# Minibinder substitutions against Matrin-type domain-containing protein

The target was Matrin-type domain-containing protein.

Target sequence: MSLKRDKWDAVFSQLVRERTNWTCDYCGRFFHHEKQKLHCSHFKSRRHKSTRYHPYNAFAHCVGCHRKLEEDPHEFTMHANIIYGEMTIDRVARLASIPVRLKPWQMDDIYQHMKTELERLQELRAGGVTCRLGFTLPEWYQDGITYRMGEAT

Starting binder sequence: MSFKELRDEHLRKQLELLEKAAEEAKKAGGEFVRVKGEALSTMVEKEDGVYFYPLPVEARVEGDKAIVDKEEVESRIELIKKVLQ

Computed backbone of the complex, before any changes:
């Protein structure tokens, strides 16, 4: 899997930003009318394939907050703990340390799941929902159970 | 307003929402809190843009209400208070 942005990264970014109602997770600025100014920020680097598309490894950040948090890991960790909880962030960090190789059918499963979740979130927004929402990925990916058992990679 | 001042204002608004949710949980006695209306988010207009402060915990939506985990609410209150000290 490349660090270049691909179609999986594109859909994931839309999910991350849509789930916050296009709001910066750190400063609170609302970007619904300036969507390109809101970025998808990763807590653990995108090079860690086990967490690259993990719903709890990502945040919506404006440009300024994105740069600031990349420069301040202690602040980023505290921010992450506030958004997702300490236990969840610890679990994401442990998952990131597990090397994985995702097969084509696994990547297809991830993509289709993300597209379905994006449609669901967008429909809720069209219905007037403004709160922070959640989305999932396939359980084998999000929980790490299946690909850890699939050491045949 | 500075980067950190905006962060702190965001956290104070979120803390207000979380404390309202915690009061409702205390009255209800359940593991989950139903949150509606003004407790779901606060919107503020400033000179440089619109700011939107949602309740910071994940919610399951039922109509105009959201269901949130009581322990997540209480955990976030504790963390935010530490940050704001």
């Amino acid at each position: 899997m490349s660090l270049k942005r691909d179609k999986w990264d594109a859909v994931f970014s839309q999910l991350v930003r849509e789930r916050t109602n296009w709001t910066c997770d750190y400063c609170g600025r609302f970007f619904h009318h300036e969507k390109q100014k809101l970025h998808c920020s990763h807590f653990k680097s995108r090079r860690h394939k086990s967490t690259r598309y993990h719903p709890y490894n990502a945040f919506a950040h404006c440009v300024g907050c994105h740069r600031k948090l990349e420069e301040d890991p202690h602040e980023f960790t505290m921010h992450a703990n506030i958004i997702y909880g300490e236990m969840t962030i610890d679990r994401v960090a442990r998952l990131a340390s597990i090397p994985v190789r995702l097969k084509p059918w696994q990547m297809d499963d991830i993509y289709q799941h993300m597209k379905t979740e994006l449609e669901r979130l967008q429909e809720l927004r069209a219905g007037g929902v403004t709160c922070r929402l959640g989305f999932t990925l396939p359980e084998w990916y999000q929980d790490g159970i299946t690909y850890r058992m699939g050491e045949a990679t | 307003m500075s980067f950190k001042e905006l962060r702190d204002e965001h956290l104070r608004k979120q803390l207000e929402l979380l404390e309202k949710a915690a009061e409702e949980a205390k009255k209800a006695g359940g593991e989950f809190v139903r949150v509606k209306g003004e407790a779901l988010s606060t919107m503020v207009e400033k000179e440089d843009g619109v700011y939107f402060y949602p309740l910071p915990v994940e919610a399951r939506v039922e109509g105009d209400k959201a269901i949130v985990d009581k322990e997540e609410v209480e955990s976030r209150i504790e963390l935010i208070k530490k940050v704001l000290q």

All structures and outcomes here were computed, and none was confirmed by experiment.

## p.Phe52Ile

In the starting design, strand residue Phe52 lay against target Thr23, Phe30 and Thr130 and shared a backbone hydrogen bond with target Gly28. Isoleucine made a far worse predicted binder. The design could not be placed reliably on the target; perhaps a side chain branching next to the backbone fitted this site poorly.

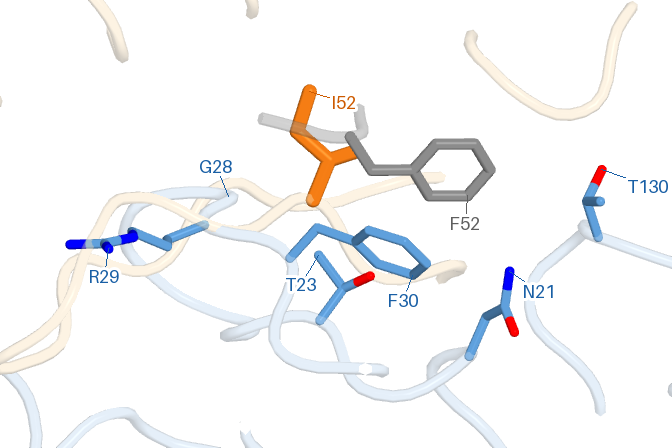
p.Phe52Ile overlaid on the starting pose, with the old side chain gray, the new one orange and target residues, including Thr23, Phe30 and Thr130, blue. These views use one predicted model apiece and draw its polar contacts as dashes; the discussion ignores those that don't recur across predictions.

## p.His10Asn

His10, in the binder's first helix, touched target Asp25, Cys27 and Gly28 and hydrogen-bonded to the backbone of Tyr26 and Gly28. The asparagine design gained predicted affinity and became the current lead. Asn10 bonded to the target backbone at Asp25 and Tyr26 and still touched Cys27, while binder Ala59 gained a backbone bond with target Arg132. The compact amide probably suited this target loop better than the ring.

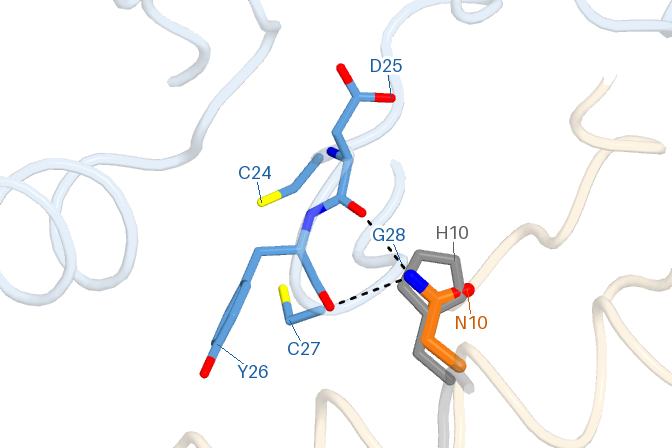
p.His10Asn beside target Asp25, Tyr26, Cys27 and Gly28.

## p.Arg7Glu, p.Leu11Ile and p.Ser41Gly

Binder Arg7 rested on target Tyr26 and formed a salt bridge with Glu75. Binder Leu11 touched target Ile82, and binder Ser41 hydrogen-bonded to target Thr130. With the three substitutions, predicted binding went down sharply. Glu7 bonded to target Tyr26 and paired with Lys68, but sat near the like-charged Glu75. Ile11 kept its contact, whereas Gly41 had no steady partner. Charge repulsion and the lost hydrogen bond may both have contributed.

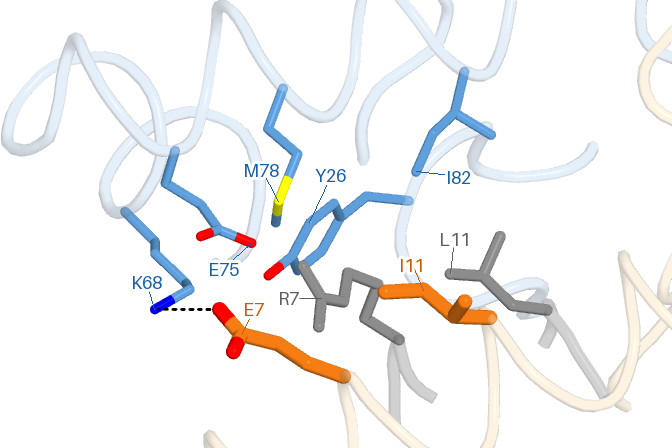
p.Arg7Glu and p.Leu11Ile with target Tyr26, Lys68, Glu75 and Ile82.

## p.Arg7Asp

This design changed only Arg7, the first-helix partner of target Tyr26 and Glu75. Next to the current lead, it was predicted to bind far worse. Asp7 still touched Tyr26, but the salt bridge was gone. A short acid was probably a poor match for a surface carrying Glu75.

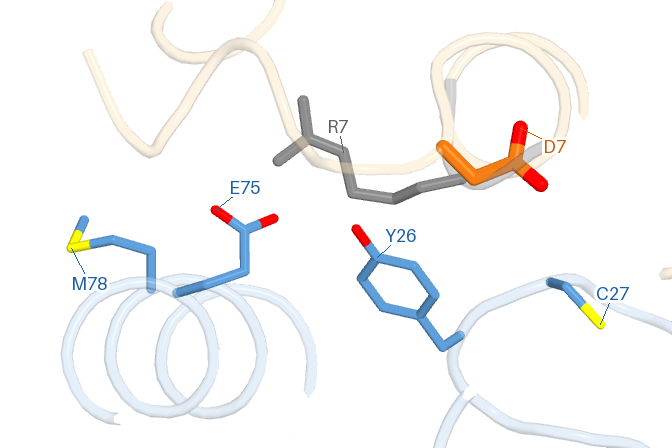
p.Arg7Asp with target Tyr26 and Glu75.

## p.Val57Trp

Val57, in a binder loop, only grazed target Arg132. When tryptophan was tried, modelled binding dropped. The large ring merely brushed target Ile83 and Arg132. Contacts shifted elsewhere, with binder Val61 losing target Leu124 and binder Val83 losing target Ile82, so the bulk may have disturbed the fit while adding little packing itself.

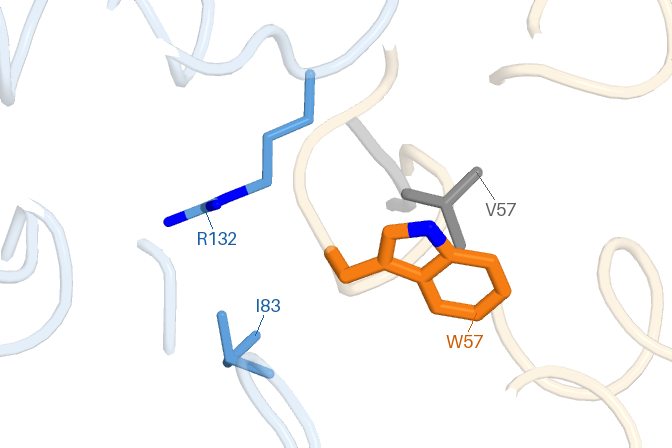
p.Val57Trp with target Ile83 and Arg132.

## p.Asn10Asp

Binder Asn10 hydrogen-bonded to the backbone of target Asp25 and Tyr26. With aspartate there, predicted affinity decreased greatly, and no dependable bound structure emerged. Asparagine and histidine side chains can donate hydrogen bonds to backbone carbonyls, whereas charged aspartate cannot, which suggested that this position needed a donor.

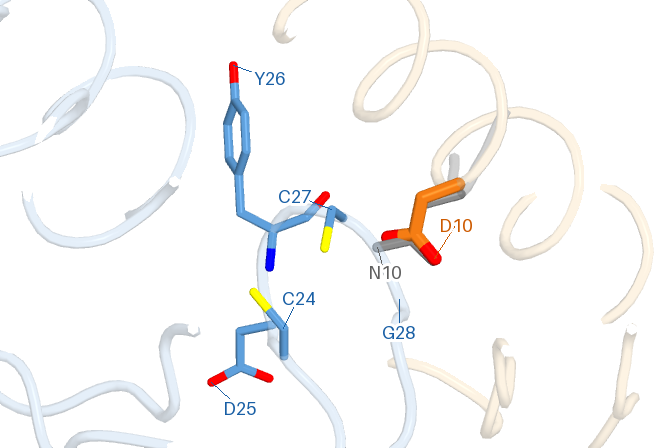
p.Asn10Asp with target Asp25, Tyr26 and Cys27.

## p.Arg7Phe, p.Tyr53Ile and p.Ala59Lys

In the current lead, Arg7 engaged target Tyr26 and Glu75, Tyr53 skimmed target Cys27 and Gly28, and Ala59 shared a backbone bond with target Arg132. The combination gave a much worse predicted binder. Its position on the target was uncertain, so contacts could not show which substitution was responsible.

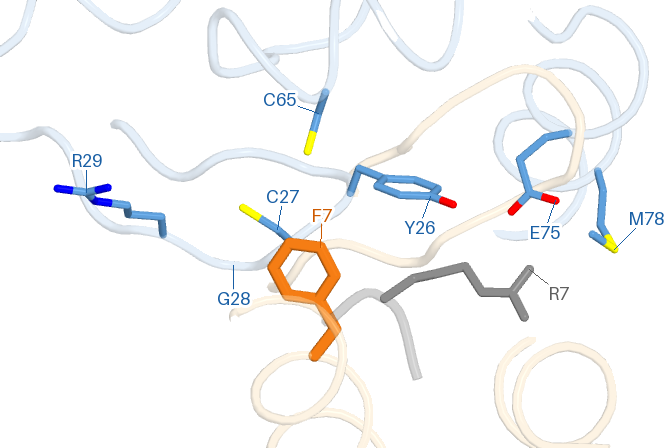
p.Arg7Phe overlaid on the current lead's pose, near target Tyr26, Glu75 and Met78.

## p.Arg7Trp, p.Gly49Gln and p.Glu58Tyr

Besides Arg7 and its salt bridge, this design replaced binder Gly49, which lightly touched target Arg29, and binder Glu58, which hydrogen-bonded to target Tyr56 and lay against Leu133 and Gly134. It was predicted to lose a great deal of affinity, and no reliable pose was found. Exchanging two charged contacts for bulky aromatics may have hurt, but the effects could not be separated.

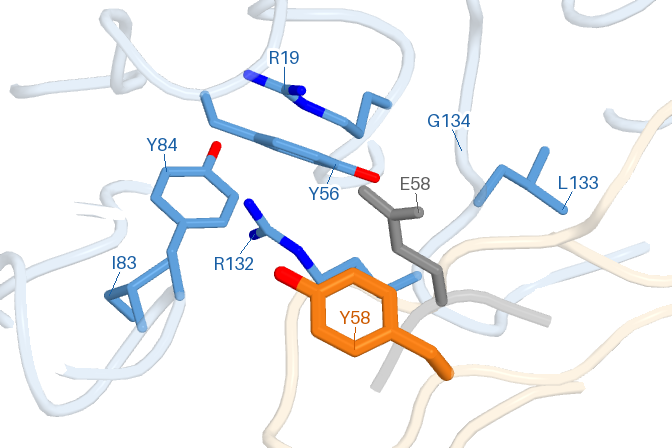
p.Glu58Tyr overlaid on the current lead's pose, near target Tyr56, Leu133 and Gly134.

## p.Phe3Trp

Phe3, early in the binder's first helix, sat against target Gly64, Cys65 and Lys68. With tryptophan, computed binding went down. Trp3 left Gly64 and added target Tyr26, Leu69 and Glu75, while binder Leu6 lost target Cys27. The larger ring may have nudged the helix out of its best position.

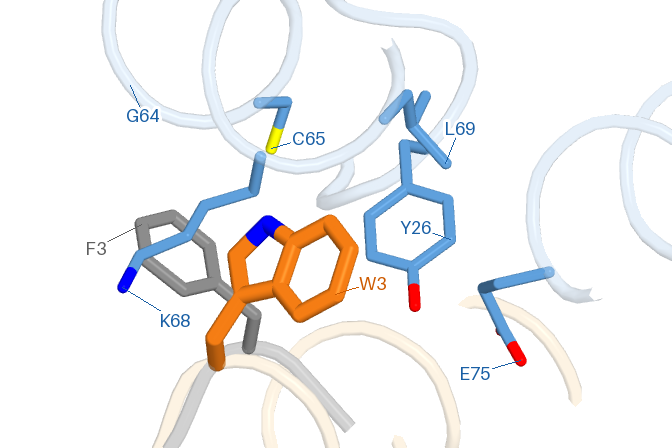
p.Phe3Trp among target Tyr26, Cys65, Lys68 and Leu69.

## p.Glu58Asp

Binder loop residue Glu58 hydrogen-bonded to target Tyr56 and also touched Leu133 and Gly134. Compared with the current lead, the aspartate design was expected to bind worse. Asp58 formed a salt bridge with target Arg132 but lost Tyr56. Glutamate's extra reach apparently mattered more than the new charge pair.

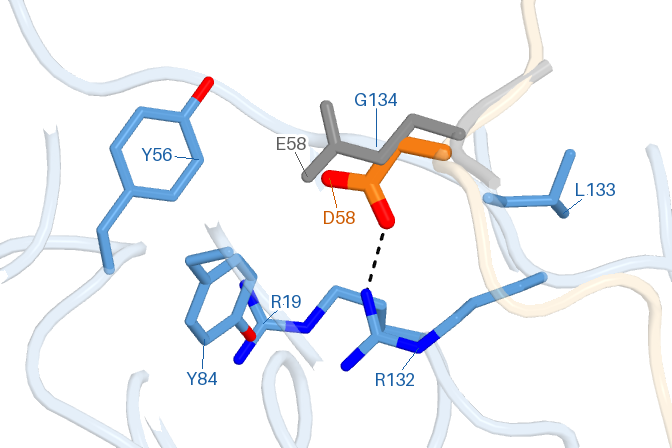
p.Glu58Asp with target Tyr56, Arg132 and Leu133.

## p.Leu6Glu, p.Ala59Gln and p.Leu79Lys

On the binder, Leu6 touched target Cys27, Ala59 bonded to the backbone of target Arg132, and second-helix Leu79 grazed target Asn81 and Ile82. When the three substitutions were tried, modelled binding dropped steeply. Glu6 and Lys79 made only faint contacts, and Gln59 touched target Cys131 but lost the backbone bond. Binder Glu58 also let go of target Tyr56. These scattered losses probably added up.

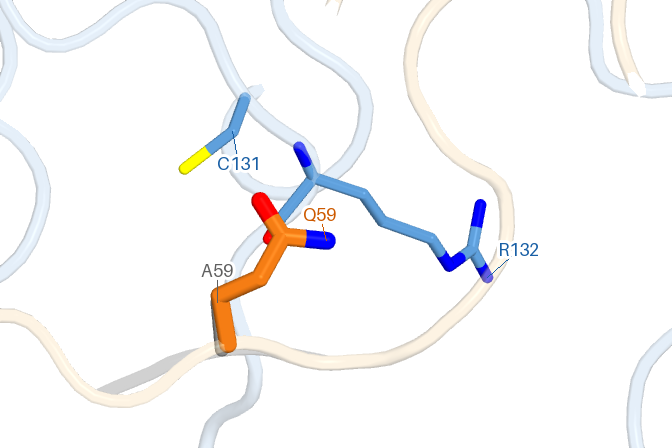
p.Ala59Gln with target Cys131 and Arg132.

## p.Arg7Lys

Lysine preserved the charge of binder Arg7, which contacted target Tyr26 and Glu75. The design's predicted affinity decreased. Lys7 kept both the packing and the salt bridge, so the contacts did not explain the loss.

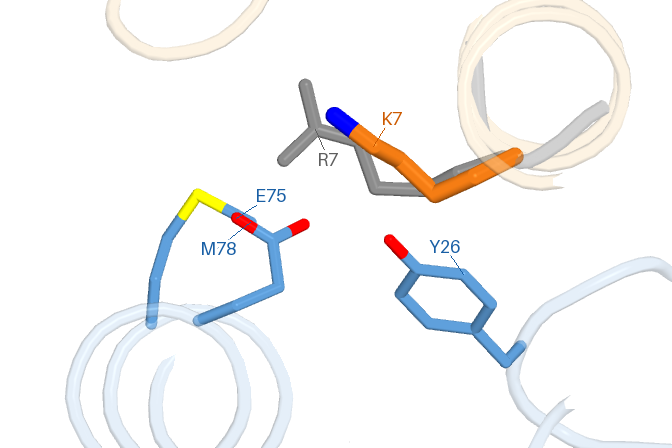
p.Arg7Lys with target Tyr26, Glu75 and Met78.

## p.Pro54Ser

Pro54, in the binder's third strand, rested against target Cys131. Serine gave a far better predicted binder, which became the current lead and retained Asn10. Ser54 had no steady target contact, and a few interactions disappeared, including the bonds from binder Asn10 to target Asp25 and from binder Ser41 to target Thr130. The contacts thus did not account for the gain; removing proline's backbone constraint may have relaxed the strand.

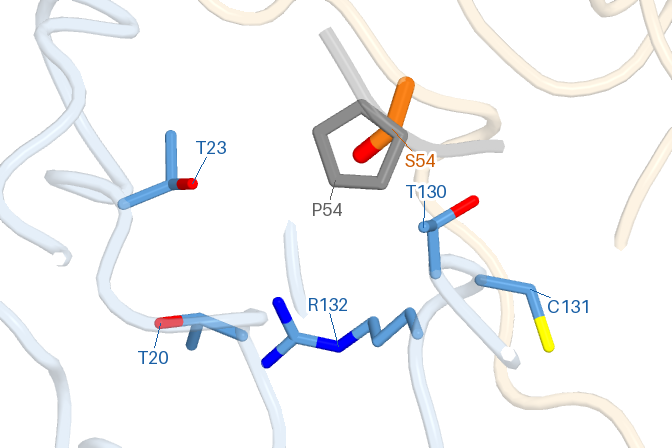
p.Pro54Ser with target Thr130, Cys131 and Arg132.

## p.Leu6Val, p.Ala59Trp and p.Leu79Lys

In the current lead, Leu6 touched target Cys27, Ala59 met target Cys131 and the Arg132 backbone, and Leu79 lay against target Ile82. This design lost predicted affinity. Val6 and Trp59 preserved their positions' contacts, but Lys79 left Ile82 and only brushed target Asn81, Gly85 and Glu86. Reduced hydrophobic packing was a possible cause, although no substitution was tested alone.

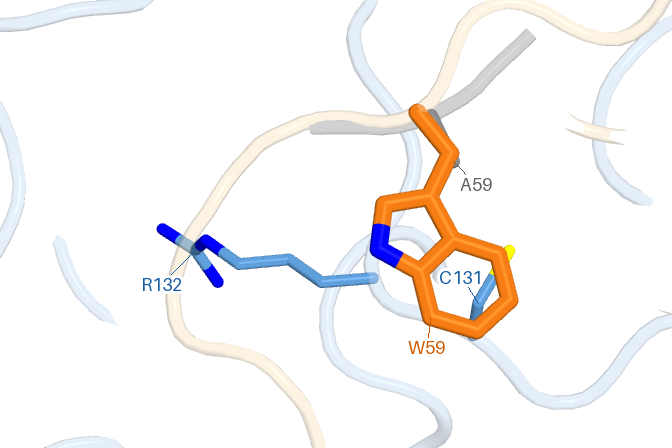
p.Ala59Trp with target Cys131 and Arg132.

## p.Arg7Ile, p.Gly37Pro and p.Phe52Leu

Binder Arg7 still engaged target Tyr26 and Glu75, and binder loop residue Gly37 had no steady partner. Binder Phe52 touched target Asn21, Thr23, Phe30 and Thr130. Next to the current lead, this design was predicted to bind better, and all three substitutions were carried forward.

Ile7 gave up the salt bridge and lay against target Tyr26 and Cys27, while Pro37 grazed target Val129 and Cys131. Leu52 kept target Asn21, Phe30 and the backbone bond to Gly28. Binder Leu40 and Ser41 regained target Cys131 and Thr130, respectively. The binder may have settled more closely against these loops, but no single substitution could be credited.

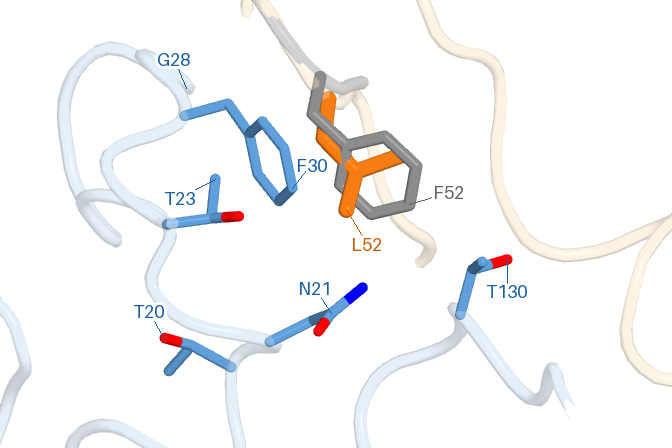
p.Phe52Leu with target Asn21, Gly28 and Phe30.

## p.Ile7Lys

Binder Ile7 lay against target Tyr26 and Cys27. With lysine there, the design was predicted to bind about as well as the current lead, which kept its place. Lys7 retained Tyr26 and exchanged Cys27 for a salt bridge with target Glu75, suggesting that the two arrangements were roughly equivalent in this background.

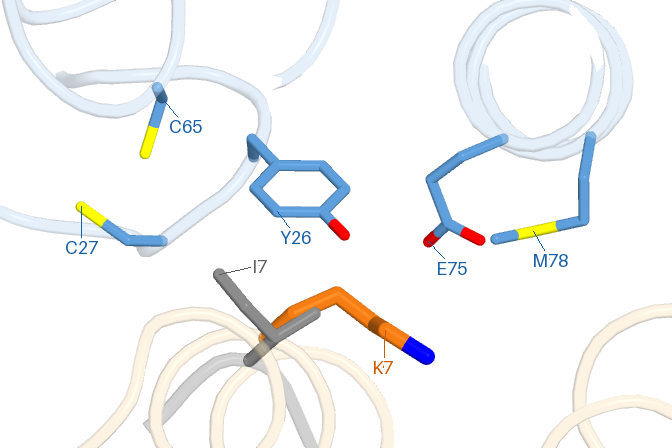
p.Ile7Lys with target Tyr26, Cys27 and Glu75.

## Final design: p.Arg7Ile, p.His10Asn, p.Gly37Pro, p.Phe52Leu and p.Pro54Ser

The best design carried these five substitutions. It was predicted to bind far better than the start, with a confidently modelled interface.

Final binder sequence: MSFKELIDENLRKQLELLEKAAEEAKKAGGEFVRVKPEALSTMVEKEDGVYLYSLPVEARVEGDKAIVDKEEVESRIELIKKVLQ

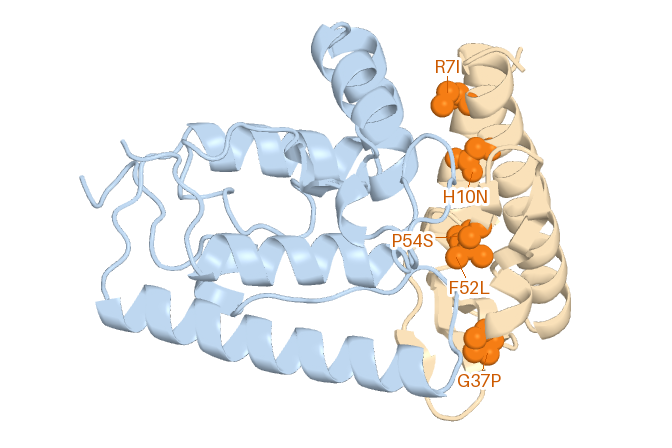
The final complex, with the target pale blue, the binder pale orange and side chains that differ from the start as orange spheres.

## What the predictions favored

The predictions favored a binder that gripped the backbone of the target's Tyr26–Phe30 loop, through a hydrogen-bond donor at binder position 10, preferably asparagine, and strand pairing at positions 50 and 52. Position 52 accepted phenylalanine or, alongside other substitutions, leucine. Position 3 preferred phenylalanine to tryptophan. Position 7 accepted arginine or, in the final combination, isoleucine; lysine trailed the former and matched the latter.

Elsewhere on the binder, the predictions favored glutamate at 58 to reach target Tyr56, and serine over proline at 54. The best design also kept Ala59's backbone bond to target Arg132 and the hydrophobic binder residues Leu79 and Ile80 against target Ile82.

Disfavored binder choices were aspartate at 7, 10 or 58, isoleucine at 52 and tryptophan at 3 or 57. Glutamate or aromatics at 7 and lysine at 79 also appeared in weaker predicted binders, but only in combination with other substitutions.